# Antibody changes against a Bacteriovoracales STAS/SEC14 domain-containing protein

The starting antibody Fv covered a surface of this STAS/SEC14 domain-containing protein made of helices, a loop and a strand edge, with charged residues bordering nonpolar patches. All structures and changes in binding described here were predicted, not measured.

Target: MFEVKESSANYLDVKVTGKVDKAEYRKILTELEDKLKFTDEVDLLVDMSDLDKMTFGAMWEDLKFDVKNFRVIRKFAIIGNEDDRGVLATISEPFVTDEARFFPISKVESARSWIK

Starting Fv: VH: EVQLVESGAEVKKPGASVKVSCKASGYTFTEYHIHWVRQAPGQRLEWMGWISAQFGYTKYSQKFQDRVTITRDTSASTAYMELSSLRSEDTAIYYCAREEPEELEENELRYTYLLKYWGQGTLVTVSS VL: QSALTQPASVSGSPGQSITISCTGTSSDVGNLKYVSWFQQHPGKAPKLMLYDVSKRPSGVSSRFSGSKSGNTASLTISGLQAEDEADYYCSSRLGNMSTVFGGGTKLTVL

In silico complex, binder last:
Amino acid sequence: MFEVKESSANYLDVKVTGKVDKAEYRKILTELEDKLKFTDEVDLLVDMSDLDKMTFGAMWEDLKFDVKNFRVIRKFAIIGNEDDRGVLATISEPFVTDEARFFPISKVESARSWIK
Amino acid sequence: EVQLVESGAEVKKPGASVKVSCKASGYTFTEYHIHWVRQAPGQRLEWMGWISAQFGYTKYSQKFQDRVTITRDTSASTAYMELSSLRSEDTAIYYCAREEPEELEENELRYTYLLKYWGQGTLVTVSS
Amino acid sequence: QSALTQPASVSGSPGQSITISCTGTSSDVGNLKYVSWFQQHPGKAPKLMLYDVSKRPSGVSSRFSGSKSGNTASLTISGLQAEDEADYYCSSRLGNMSTVFGGGTKLTVL
Repeated sequence: MFEVKESSANYLDVKVTGKVDKAEYRKILTELEDKLKFTDEVDLLVDMSDLDKMTFGAMWEDLKFDVKNFRVIRKFAIIGNEDDRGVLATISEPFVTDEARFFPISKVESARSWIK
Repeated sequence: EVQLVESGAEVKKPGASVKVSCKASGYTFTEYHIHWVRQAPGQRLEWMGWISAQFGYTKYSQKFQDRVTITRDTSASTAYMELSSLRSEDTAIYYCAREEPEELEENELRYTYLLKYWGQGTLVTVSS
Repeated sequence: QSALTQPASVSGSPGQSITISCTGTSSDVGNLKYVSWFQQHPGKAPKLMLYDVSKRPSGVSSRFSGSKSGNTASLTISGLQAEDEADYYCSSRLGNMSTVFGGGTKLTVL
């Protein structure tokens, strides 16, 4: 399940909990696509601390087929547990135009300060 | 001590396939990508592709995408590169290398695409 | 993989400084801040000398420095020594597709 924590013209802050099916994932894609109608780049924060990691790989394959504008993310902040580093490596394809960072759960406030 | 140990040298005939292994130790295998890079004698380094060790997702160079297959076995901490329809021009040393993010203070990571740790290289010779 | 251009060779005398260039196009610039430099001696695997344009891994001499201006990254070796004679490669991630290497530069120490 995706929960939108904040959404503005060029910023999207979401938390991922439990399992995520294709319908939930497409809601976030639609949010990003709507912002891209009015801005060239989006800053994205994703809290993956409660993510079911078994389903993530399947979601990533669907993402790359559904989203062709990977080069539209300016800053990408990922929040997760230490054992979520494998997920970061999978997301690390170079589609950010500035910088991507991983933050442990203890550093959530630093992540939001870094990305604005 | 991060180590990547590749399989031994191979001699192949044109038209055959070769599968090179890269066994990782000294770290958690699933947390990092493995890249494959080759170098023909006297030639430049050529990037072939990479694999996500955790999920098996791959990215291939356009030059090799029709002939290369990169796989892994997480229970063996091993990545594999298979090159098919071999030609004499495929005679080269094949390297695996680990990509890692830059570690920042307090367990933050920054993506800088470091290829710090390399295997020893595997010579593949293609001759009739 | 020809998106990064390096000179084929460069030479210098012991104690001098030399610079090796690595040039990409504007369409490729988004990945130049991730430029790495590798040193390769004959028969050896490449060794990472610089990453993220100018950062040195631990164990790499401060004689090696890096910079970027526009679409050109540079590796500078000061106080040139005989063991610096090697091939040098830049690398980058270009676009959303791939990691690429430059063609390599042979450094000769005279």

Numbering is sequential along each chain, and antibody residues are marked heavy or light. CDR-H2 lay near target G57 and T90, while CDR-H3 followed the target strand from E99 to F103. Each mutant was built on the baseline, the best design so far.

## Heavy H33A/Q54F/N107G, light R93E

These changes were predicted to be neutral and were not kept. Heavy F54 in CDR-H2 packed against target G57 and V87, but shortening heavy H33 and N107 removed hydrogen bonds to target A89 and E82. Gain and loss may have cancelled. Light position 93 made no steady contact either way.

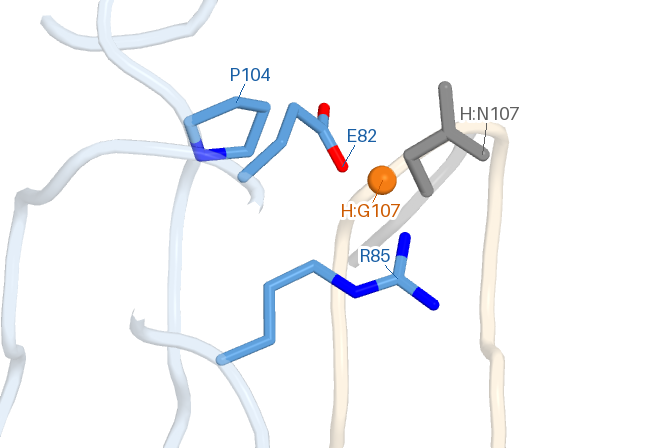
Heavy N107G, with the old side chain gray, the new residue orange and target E82, R85 and P104 blue. Throughout, dashed lines are the polar contacts of just the one model drawn; the text follows the consensus of the predictions, so the two can differ.

## Heavy S52H/Q54S/F55Y/L104K

This mutant was far less likely to bind, by the model, and could not be placed reliably. Heavy F55 had nestled among target F56, G57, V87 and T90, with heavy S52 nearby. An added hydroxyl and a bulky histidine may have crowded that patch.

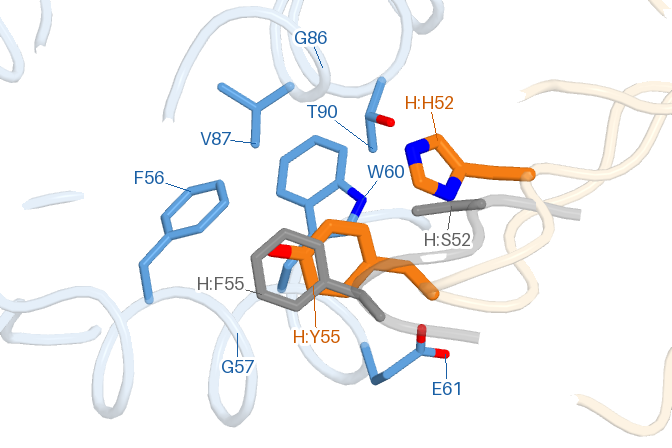
Heavy F55Y/S52H with target F56, G57, V87 and T90.

## Heavy E31D/Q54F/F55I, light K33R

Expected to be a stronger binder, this mutant became the baseline. Heavy F54 covered target K53, G57 and V87, a patch glutamine had only grazed, while heavy I55 met target G57, W60 and T90. Heavy D31 in CDR-H1 settled against target G86, and light R33 in CDR-L1 gained a salt bridge to target D98. Both nonpolar coverage and charge pairing plausibly helped.

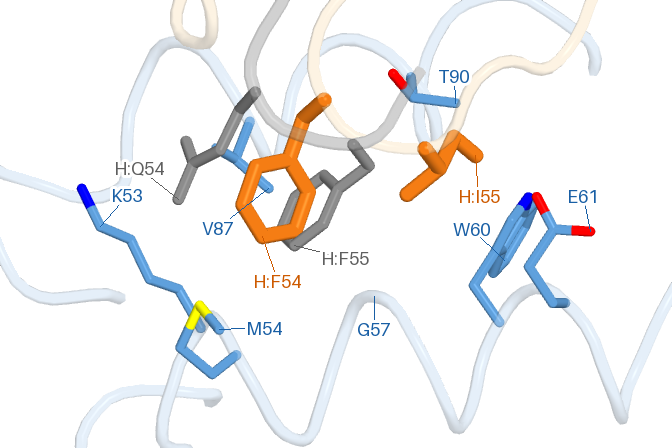
Heavy F55I/Q54F with target K53, G57, W60, V87 and T90.

## Heavy T30V/H33N/L109E

The result was far inferior by the score. In CDR-H3, heavy E109 kept the backbone hydrogen bond to target F102 and gained a salt bridge to target R85, but lost leucine's packing on the aromatic residue. Heavy N33 lost contact with target E93. The new charge pair apparently could not compensate.

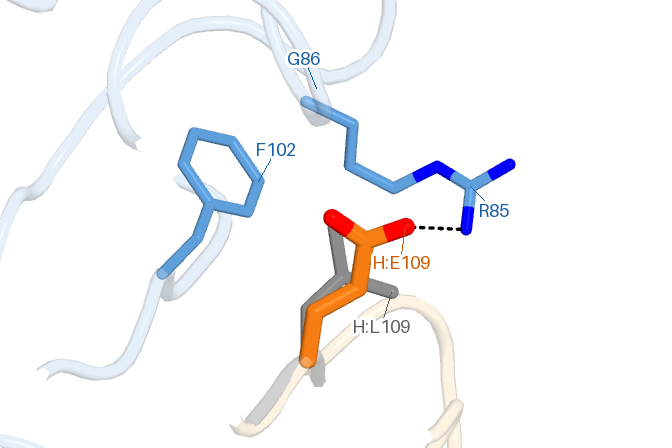
Heavy L109E with target R85, G86 and F102.

## Heavy S52V/E99L/R110L, light Y34F

Together these changes were predicted to be deleterious. Heavy V52 lost a hydrogen bond to target T90, heavy L110 a salt bridge to target E99, and light F34 a hydrogen bond to the target D98 backbone. These polar losses probably outweighed removing heavy E99's negative charge from beside target E93.

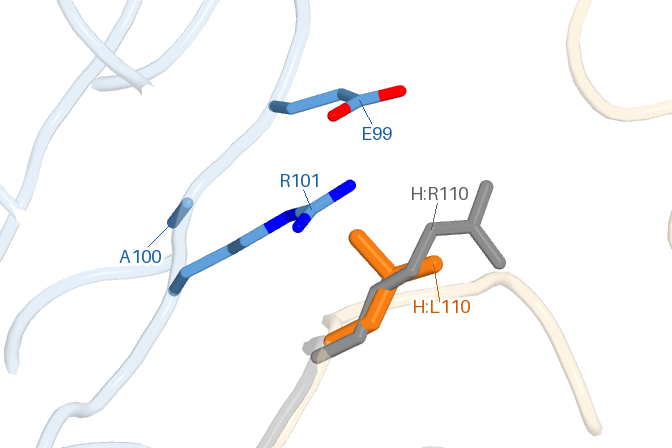
Heavy R110L with target E99, A100 and R101.

## Heavy T30S/D31S/E103G/Y111A

This mutant was expected to be a much weaker binder. Heavy Y111 in CDR-H3 had spanned target A89, S92 and A100 through F102, whereas alanine retained only the backbone bond to target A100. Heavy G103 gave up the salt bridge to target R85. Backbone pairing seemed insufficient without supporting side chains.

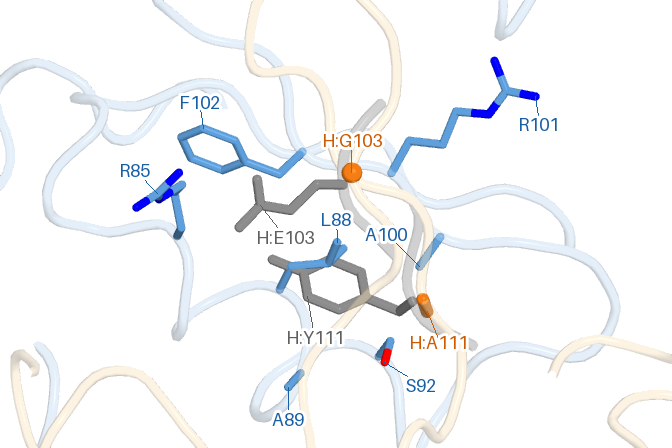
Heavy Y111A/E103G with target R85, A89, S92, A100 and F102.

## Heavy E106V/R110Y/Y113W

Binding became far less likely, by the model, and no dependable complex emerged. Heavy E106 and R110 had formed salt bridges with target K107 and E99, which neutral replacements could not reproduce. Tryptophan may also have been too bulky where heavy Y113 had met target E93.

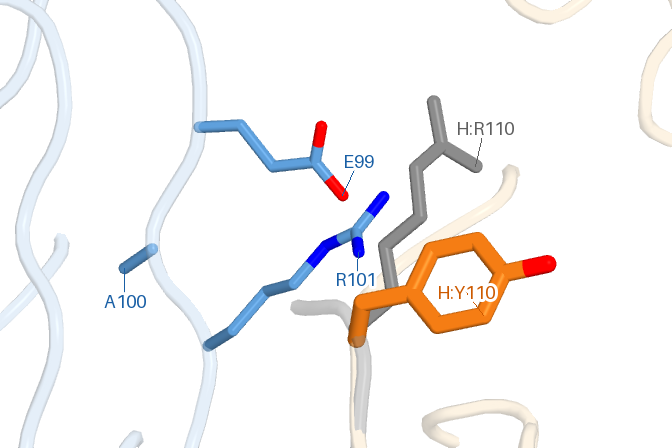
Heavy R110Y with target E99, A100 and R101.

## Heavy D31E/E103R, light Y34A

The combination was predicted to be strongly deleterious. Heavy R103 put a positive charge beside target R85, likely turning a salt bridge into repulsion. Light A34 lost the hydrogen bond to target D98, while heavy E31 still rested on target G86.

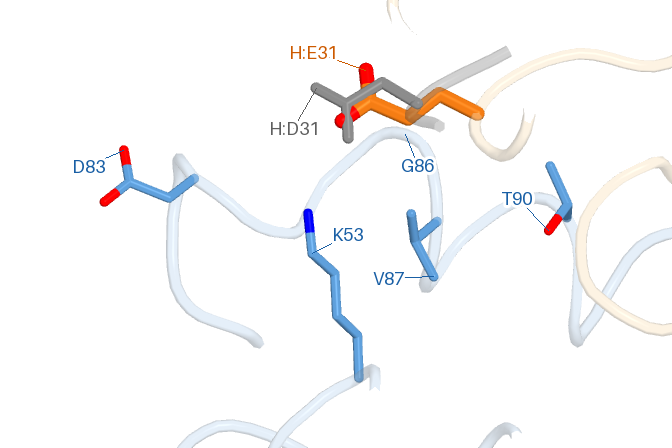
Heavy D31E with target K53, D83 and G86.

## Heavy E99Q/E106D/Y113I, light G95S

This mutant was superior by the score and was carried forward. Heavy Q99 removed a negative charge beside target E93, plausibly easing repulsion. Heavy I113 left that glutamate, and heavy Y111 gained packing and a hydrogen bond there. The shorter heavy D106 preserved the salt bridge to target K107, although light S95 in CDR-L3 lost a backbone bond to target R71.

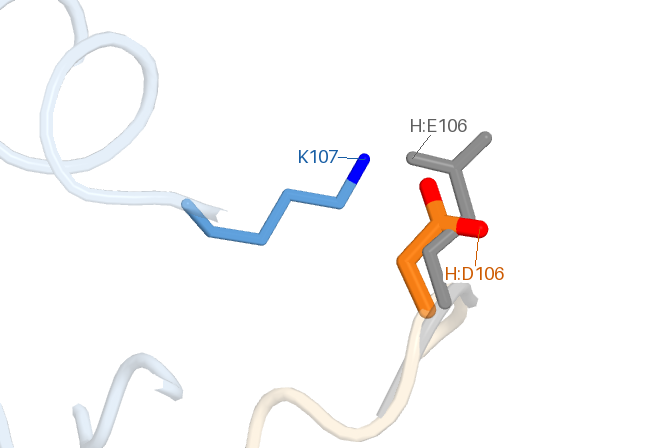
Heavy E106D with target K107.

## Heavy H33A/F54M/Y57E

Predicted to be beneficial, these changes entered the baseline. Flexible heavy M54 kept contact with target K53 and exchanged target F56, G57 and V87 for target M54 and T90. Heavy A33 withdrew from target T90, perhaps making room, as heavy W50 reached target I91 and S92 and heavy S52 bonded to the target A89 backbone. Heavy E57 approached target E61, a like-charge contact that did not explain the gain.

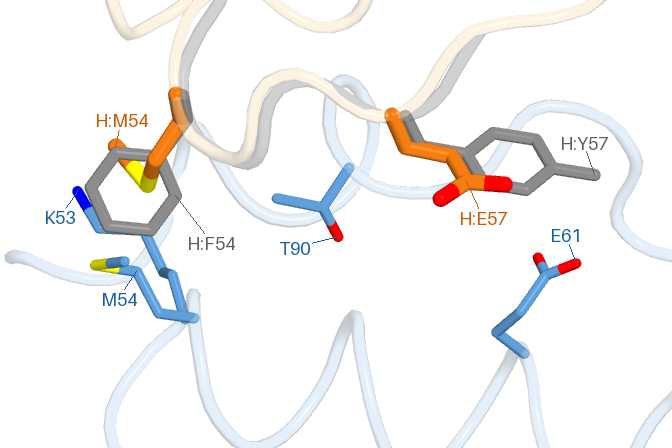
Heavy F54M/Y57E with target K53, M54, E61 and T90, the old binder laid onto the new pose.

## Heavy D31E/M54F/N107D/L109Y

A weaker binder was expected from this set. Heavy D107 placed an acid beside target E82, a possible penalty. Heavy E31 switched its salt bridge from target K53 to R85, and heavy F54 lost contact with target M54. Heavy Y109 preserved leucine's contacts and added a hydrogen bond to target R85, so it was not the obvious cause.

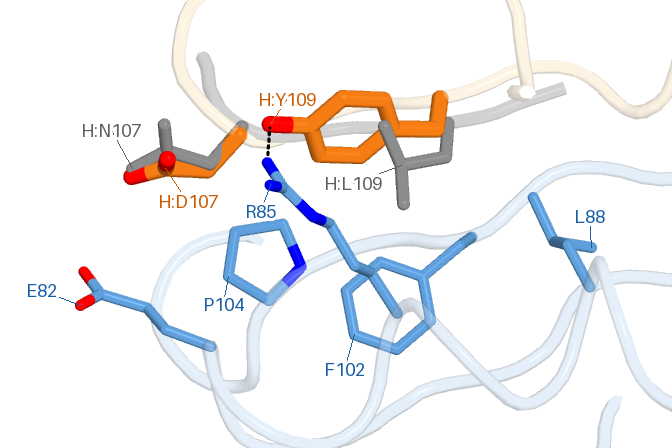
Heavy L109Y/N107D with target E82, R85, F102 and P104.

## Heavy A33G/E103I/L109K, light S95N

By the score, this mutant was far inferior. Heavy K109 stayed on target F102 but left target R85, possibly repelled by it, while heavy I103 removed a nearby acid. The antibody shifted, and heavy D31 lost its hold on target K53 and G86.

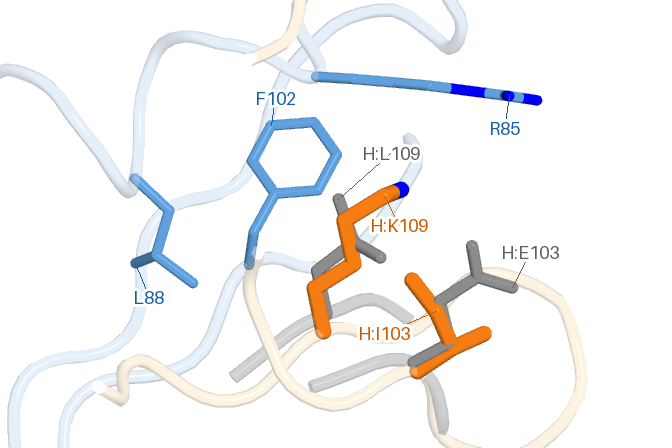
Heavy L109K/E103I with target R85, L88 and F102.

## Heavy E108S, light R93E/S95N/M97L

The model made this mutant much less likely to bind. Reversing light R93's charge removed its salt bridge to target E93 and its hydrogen bond to the target S92 backbone. The same change had appeared in a neutral mutant, but before the arginine had these partners. Light L97 also lost target F95, while heavy S108 still touched target F103.

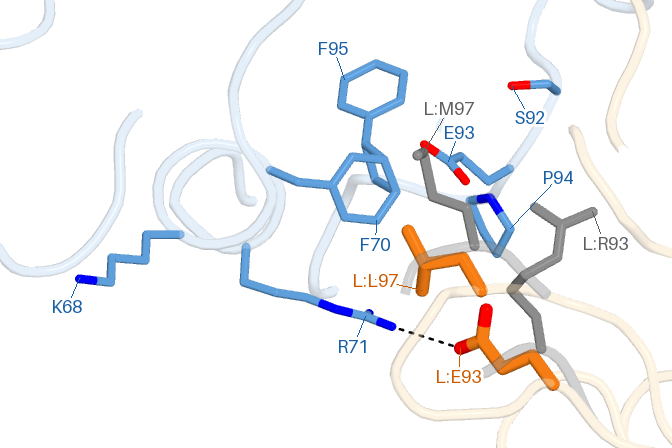
Light M97L/R93E with target S92, E93, P94 and F95.

## Heavy D31Q/L109P, light R93N/N96V

These changes were predicted to be highly deleterious and left the binding geometry uncertain. Proline lacks an amide hydrogen and may have broken the backbone pairing of heavy L109 with target F102. Neutralizing heavy D31 and light R93 also removed the charges that had paired with target K53 and E93.

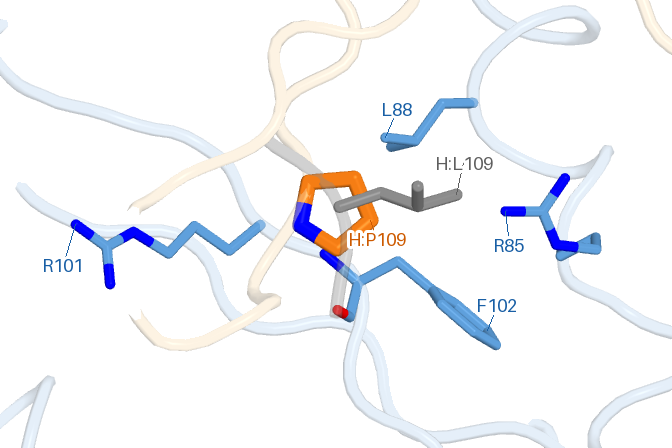
Heavy L109P laid onto the earlier pose, with target R85, R101 and F102.

## Heavy D31Y/Y32I/E108F/L109E

This mutant was expected to be a far weaker binder, with no trustworthy structure to explain why. Plausible costs were losing heavy D31's salt bridge to target K53 and putting a charge where heavy L109 had lain against target F102.

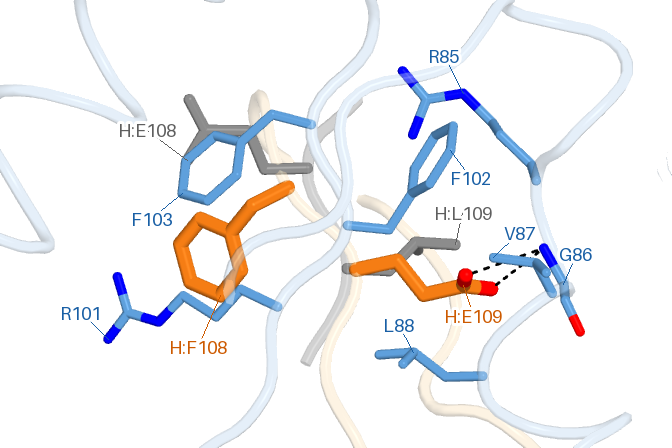
Heavy L109E/E108F with target R85, F102 and F103.

## Heavy E103M/E108D, light R33L/N96W

The score rated this mutant far inferior. Heavy D108 gained a salt bridge to target K107, and light W96 reached target R71, E93 and F95. However, light L33 lost a hydrogen bond to the target V96 backbone, and heavy S52 lost its bond to target A89. This trade did not readily explain so large a drop.

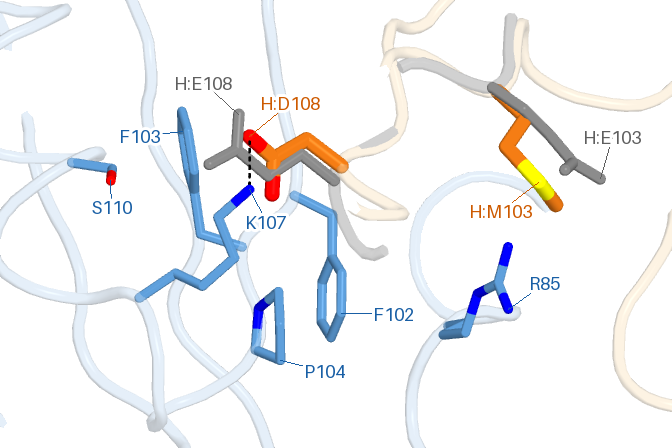
Heavy E108D/E103M with target R85, F103 and K107.

## Heavy Y32V/I55V/Y111R

Binding was much less likely, by the model, which found no convincing arrangement. Heavy Y111 had sat among target L88, I91, P94 and A100, a nonpolar setting probably ill suited to arginine. Shortening heavy I55 may also have loosened its packing near target T90.

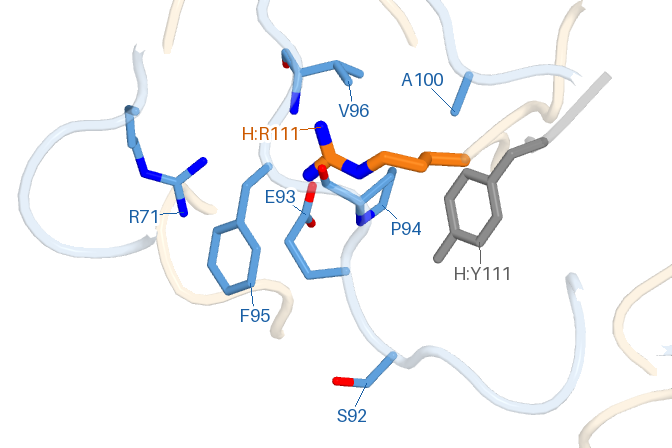
Heavy Y111R laid onto the earlier pose, with target S92, P94 and A100.

## The resulting design and the target's preferences

The best design carried heavy E31D/H33A/Q54M/F55I/Y57E/E99Q/E106D/Y113I and light K33R/G95S. It was far superior to the start by the score, with a confidently predicted interface.

Final Fv: VH: EVQLVESGAEVKKPGASVKVSCKASGYTFTDYAIHWVRQAPGQRLEWMGWISAMIGETKYSQKFQDRVTITRDTSASTAYMELSSLRSEDTAIYYCARQEPEELEDNELRYTILLKYWGQGTLVTVSS VL: QSALTQPASVSGSPGQSITISCTGTSSDVGNLRYVSWFQQHPGKAPKLMLYDVSKRPSGVSSRFSGSKSGNTASLTISGLQAEDEADYYCSSRLSNMSTVFGGGTKLTVL

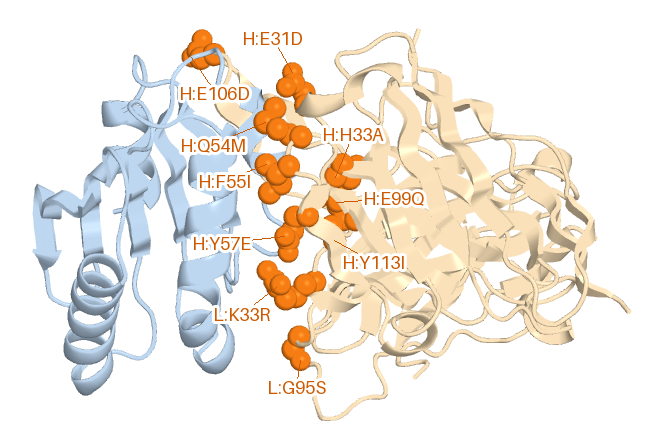
The final complex, with the target pale blue, the binder pale orange and side chains differing from the start as orange spheres.

Because changes always came in groups, preferences at single positions remained inferences. The predictions favored CDR-H3 backbone pairing with target A100 and F102, supported by nonpolar heavy L109, aromatic heavy Y111 and the long arginine between them. In CDR-H2 they favored nonpolar heavy M54 and I55 around target M54 and T90, with a small hydrogen-bonding residue at heavy 52. The preferred charges were acids at heavy 31, 103 and 106, near target K53, R85 and K107, and neutral heavy Q99 with positive light R93 near target E93.

The predictions argued against charge or proline at heavy 109, a small or charged residue at heavy 111, positive charge beside target R85, and giving up established hydrogen bonds for nonpolar side chains.